User: The target is a STAS/SEC14 domain-containing protein from a Gemmatimonadota bacterium.

Target sequence: MPVFTRYRDGVLVLTVDGDFTANELHRVAHGAFQDDATPQVVPVLLDMSGAAGLSAKSSEELKAMGSTFGAHRERIAGLAVVASSAVHDLFAEEGHFGGEAGMDLMACTAHADAREWLSTQA

Starting minibinder: MEMSREELKEEYKKLLEEIKKLIEELGEKAKETGSGEAFNAYESAKRFLRKAERRIGYVNPERVRKVRAMVSFLRRILSR

Advisor: All structures and binding effects here come from computation, not measurement.

User: What do E37K, R65N, K66G and F73W do to the binder?

Advisor: Binder Glu37 hydrogen-bonds to target Thr109, Arg65 and Lys66 bond to the target's C-terminal backbone, and Phe73 nestles against its Met106, Asp113, Glu116 and Trp117. The variant is predicted to weaken binding greatly. It has no reliable docking position, perhaps because several anchors change at once.

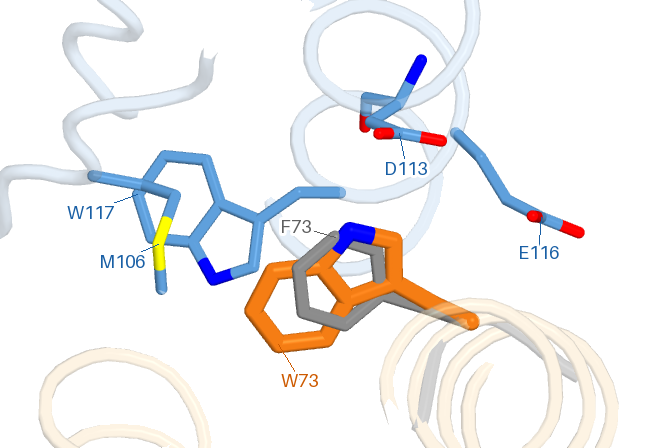
F73W overlaid on the parent's pose near Met106 and Trp117, with the old side chain gray, the new orange and target residues blue. Throughout, dashed lines are the polar contacts of just the one model drawn; the text goes by what most predictions agree on, which may be fewer bonds.

User: What about G36D, E37L, S72T and R76L?

Advisor: Besides Glu37's bonds, binder Gly36 skims target His88 and Asp89, Ser72 hydrogen-bonds to Glu116, and Arg76 forms salt bridges with Asp113 and Glu116. The modelled interface deteriorates sharply. The replacements only graze the target, and the lost polar bonds probably matter.

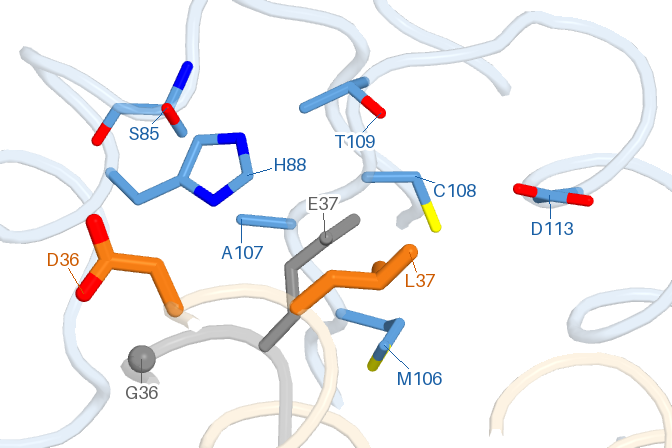
E37L and G36D near target His88 and Thr109.

User: And E37Q, A69R and R80K?

Advisor: Binder Glu37 holds target Thr109, Ala69 lightly touches Ser119, and Arg80 pairs with Asp113. This variant is inferior by the score. Arg69 bonds to Ser119's backbone and Lys80 keeps the pairing, but Gln37 abandons Thr109 for Asp113, a possible cost.

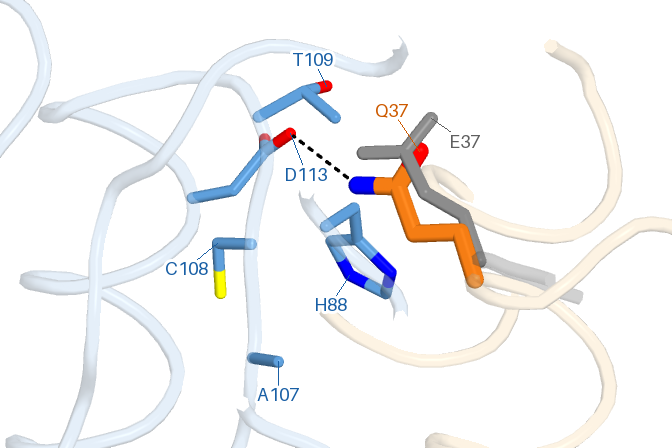
E37Q near target Thr109 and Asp113.

User: How do G36A, K66E, A69L and R76Y fare?

Advisor: Binder Gly36 and Ala69 make glancing contacts, Lys66 rests on target Thr120, and Arg76 bridges Asp113 and Glu116. The mutations are expected to reduce affinity steeply. No dependable pose emerges, though removing positive charge plausibly hurts against this acidic surface.

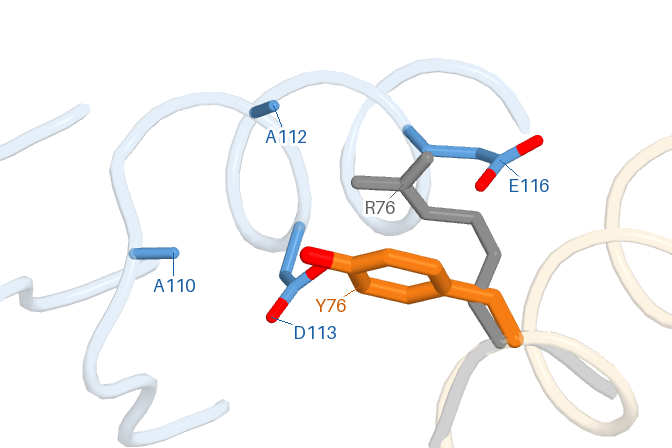
R76Y overlaid on the parent's pose near target Asp113 and Glu116.

User: What happens with K66Q and R80K?

Advisor: Binder Lys66 touches target Thr120 and bonds to Ala122's backbone, while Arg80 pairs with Asp113. Together the mutations are predicted to strengthen binding, making this the parent. Gln66 touches only lightly, but Lys80 keeps the salt bridge and adds a hydrogen bond to Thr109, which may help.

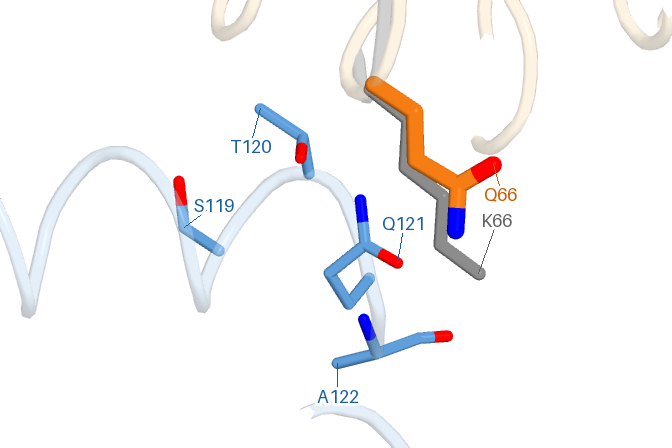
K66Q near target Thr120 and Ala122.

User: Next, F48L, Q66L and F73M?

Advisor: Binder Phe48 and Gln66 brush target Thr120, and Phe73 lies against Met106 and Trp117. The variant is far inferior by the score. Its placement is uncertain, but flexible methionine may fit that patch less well than a flat ring.

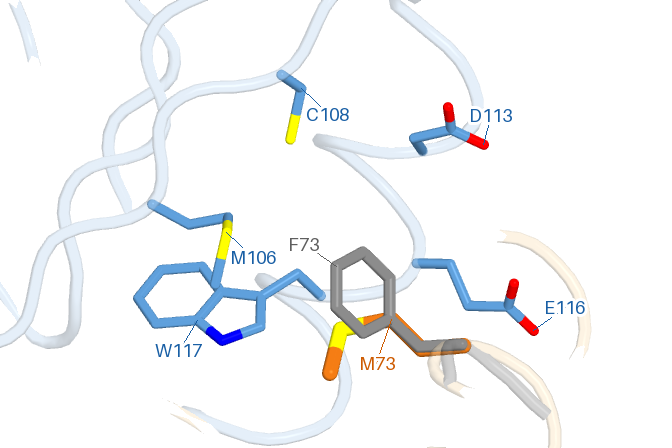
F73M overlaid on the parent's pose near target Met106 and Trp117.

User: What about G36L with F48T?

Advisor: Binder Gly36 skims target His88 and Asp89, and Phe48 skims Thr120 and Gln121. The pair is predicted to diminish binding substantially. Leu36 presses against His88 and Asp89, Thr48 loses steady contact, and Glu37's hold on Thr109 loosens, suggesting that the helix shifts.

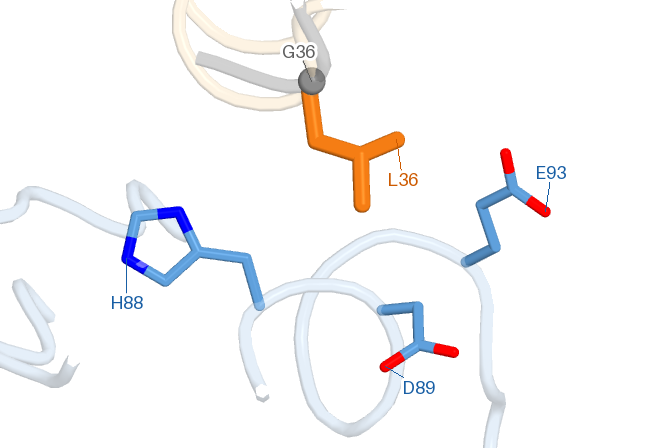
G36L near target His88 and Asp89.

User: And E6G, G36K, R47K and S72R?

Advisor: Binder Glu6 has no lasting target contact, Gly36 borders target Asp89, Arg47 pairs with Glu93, and Ser72 bonds to Glu116. The modelled interface improves, and this becomes the parent. Gly6 stays uninvolved, while salt bridges join Lys36 to Asp89, Lys47 to Glu93 and Asp104, and Arg72 to Glu116, which Arg76 stops bridging. Charge matching probably helps, though no mutation is isolated.

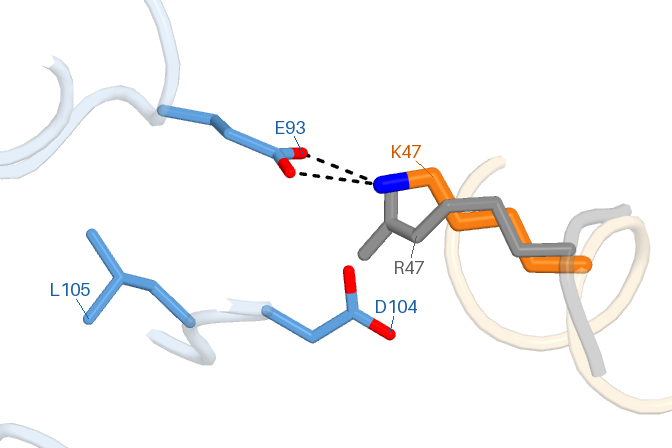
R47K near target Glu93 and Asp104.

User: What do Q66K and K80R do?

Advisor: Binder Gln66 now rests on target Thr120, and Lys80 links Thr109 and Asp113. Restoring the starting residues is expected to reduce affinity. Lys66 regains the Ala122 bond, but Arg80 lacks the one to Thr109, again suggesting that contact is useful.

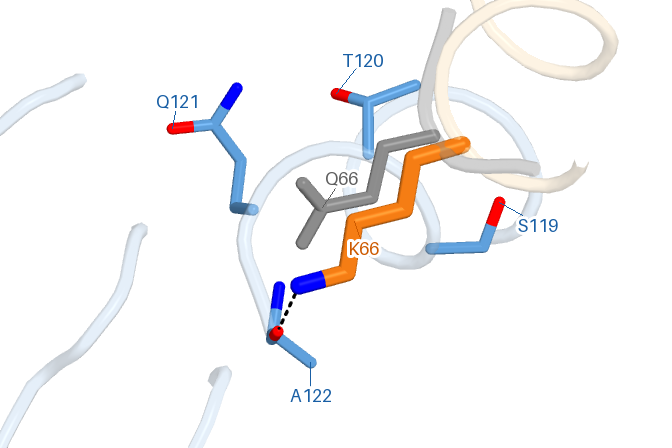
Q66K near target Thr120 and Ala122.

User: How about K36N, E37N, R72M and R76K?

Advisor: Binder Lys36, Arg72 and Arg76 pair with target Asp89, Glu116 and Asp113 respectively, and Glu37 grips Thr109. The variant is predicted to weaken binding severely. Lys76 bridges Asp113 and Glu116, but Asn36 and Met72 cannot form salt bridges, and Asn37 misses Thr109's backbone. Those losses likely outweigh new hydrogen bonds nearby.

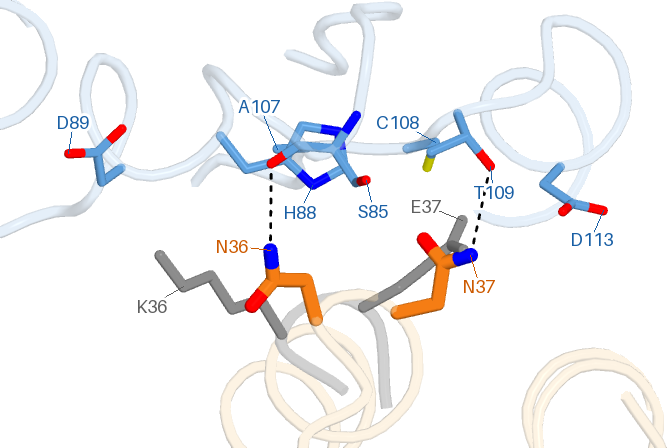
E37N and K36N near target Ser85, Asp89 and Thr109.

User: And R72W with R76Y?

Advisor: Binder Arg72 pairs with target Glu116, and Arg76 with Asp113. The modelled interface deteriorates drastically. The binder finds no trustworthy position, presumably because bulky, neutral rings cannot replace those charge pairs.

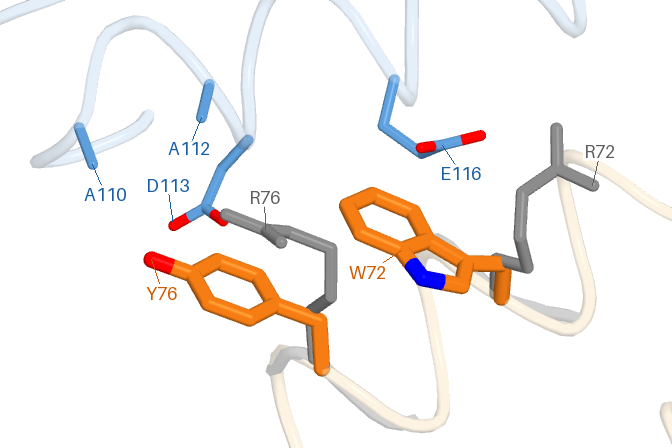
R76Y and R72W overlaid on the parent's pose near target Asp113 and Glu116.

User: What about V67A, L74I and I77L?

Advisor: Of these binder residues, only Ile77 steadily touches the target, at Asp113. The mutations are predicted to boost binding and carry forward into the parent. Leu77 keeps that contact, while Ala67 and Ile74 stay off the interface. Elsewhere, Glu37 settles against target His88 and Cys108 and Arg65 regains its bond to Ser119, though Lys47 loses Glu93. Subtle repacking inside the binder may be responsible.

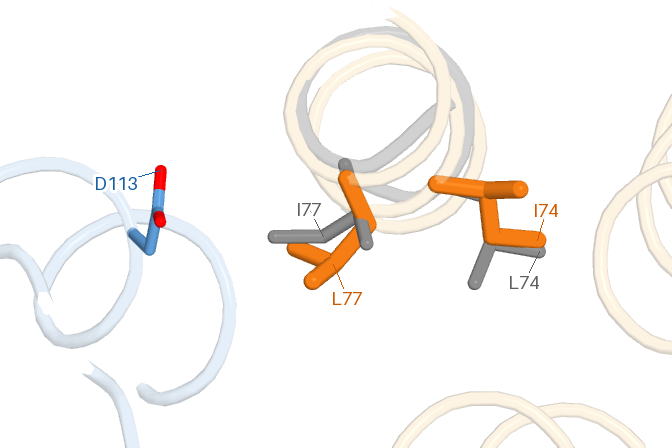
I77L and L74I with target Asp113.

User: How do K36R, A69V, F73W and R76N fare?

Advisor: Binder Lys36 touches target Asp89, Ala69 meets Ser119 and Thr120, Phe73 adjoins Trp117, and Arg76 pairs with Asp113. Predicted binding weakens greatly. Arg36 bridges Asp89 and Glu93, and Val69 and Trp73 make close contacts. However, Asn76 hardly reaches Asp113 and Glu37 loses its Thr109 bonds, which probably costs more.

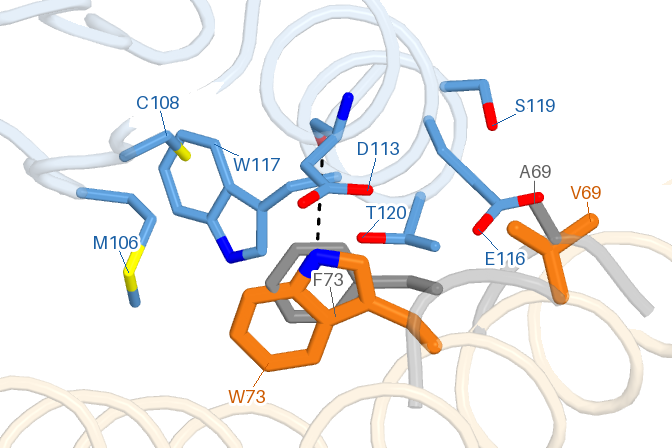
F73W and A69V near target Glu116, Trp117 and Thr120.

User: And E37Q, R65I and L77K?

Advisor: Binder Glu37 bonds to target Thr109, Arg65 bonds to the backbone of Ser119 and Ala122, and Leu77 touches Asp113. This variant is much inferior by the score. Lys77 gains a salt bridge to Asp113, apparently too little to offset the hydrogen bonds missing from Gln37 and Ile65.

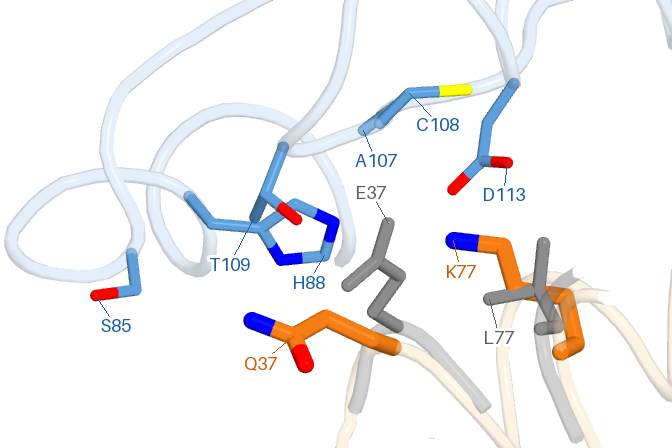
E37Q and L77K near target Thr109 and Asp113.

User: What happens with R65H and R76K?

Advisor: Binder Arg65 holds the target's C-terminal backbone, while Arg76 lies along Ala112 and Glu116 and pairs with Asp113. The mutations are expected to reduce affinity sharply. His65 loses steady contact and Lys76 only grazes the target, so arginine's reach may matter at either site.

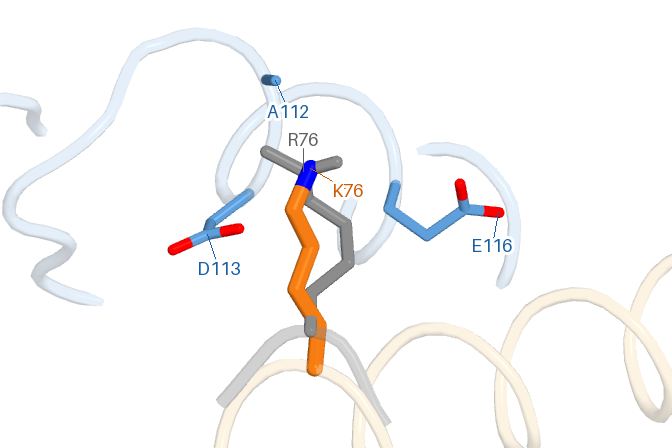
R76K near target Ala112, Asp113 and Glu116.

User: What about A69I and F73Y?

Advisor: Binder Ala69 sits against target Ser119 and Thr120, and Phe73 against Met106, Asp113, Glu116 and Trp117. The pair is predicted to diminish binding heavily. No reliable complex emerges, so crowding by the larger side chains is only a guess.

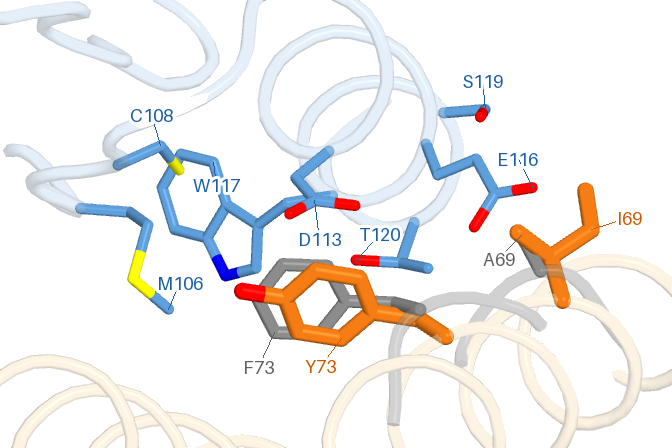
F73Y and A69I overlaid on the parent's pose near target Trp117 and Thr120.

User: Which design comes out best?

Advisor: The one carrying E6G, G36K, R47K, K66Q, V67A, S72R, L74I, I77L and R80K. It has a confidently modelled interface and is predicted to bind far better than the start.

Final sequence: MEMSRGELKEEYKKLLEEIKKLIEELGEKAKETGSKEAFNAYESAKKFLRKAERRIGYVNPERVRQARAMVRFIRRLLSK

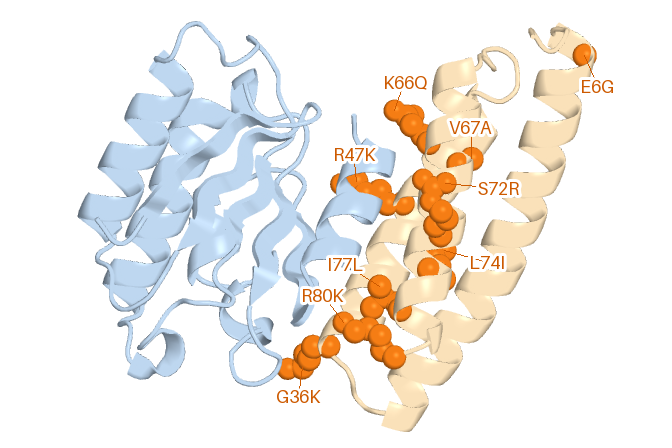
The final complex, with the target pale blue, the binder pale orange and changed side chains as orange spheres.

User: What does this target want from a binder?

Advisor: The predictions favor positive side chains facing its acidic residues: binder Lys36 at target Asp89, Lys47 and Lys51 at Asp104, Arg72 at Glu116, and Arg76 and Lys80 at Asp113. Binder Glu37, despite the like charge of nearby Asp113, is favored for hydrogen bonding to Thr109, as are Arg65 and Gln66 for the target's C-terminal backbone.

They also favor a snug nonpolar center, with binder Phe73 against target Met106 and Trp117, and Phe48, small Ala69 and Met70 around Thr120. They argue against enlarging Ala69, making position 72 or 76 bulky and neutral, or replacing Glu37, Arg65, Phe73 or Arg76. Since mutations always come in groups, each preference remains an inference.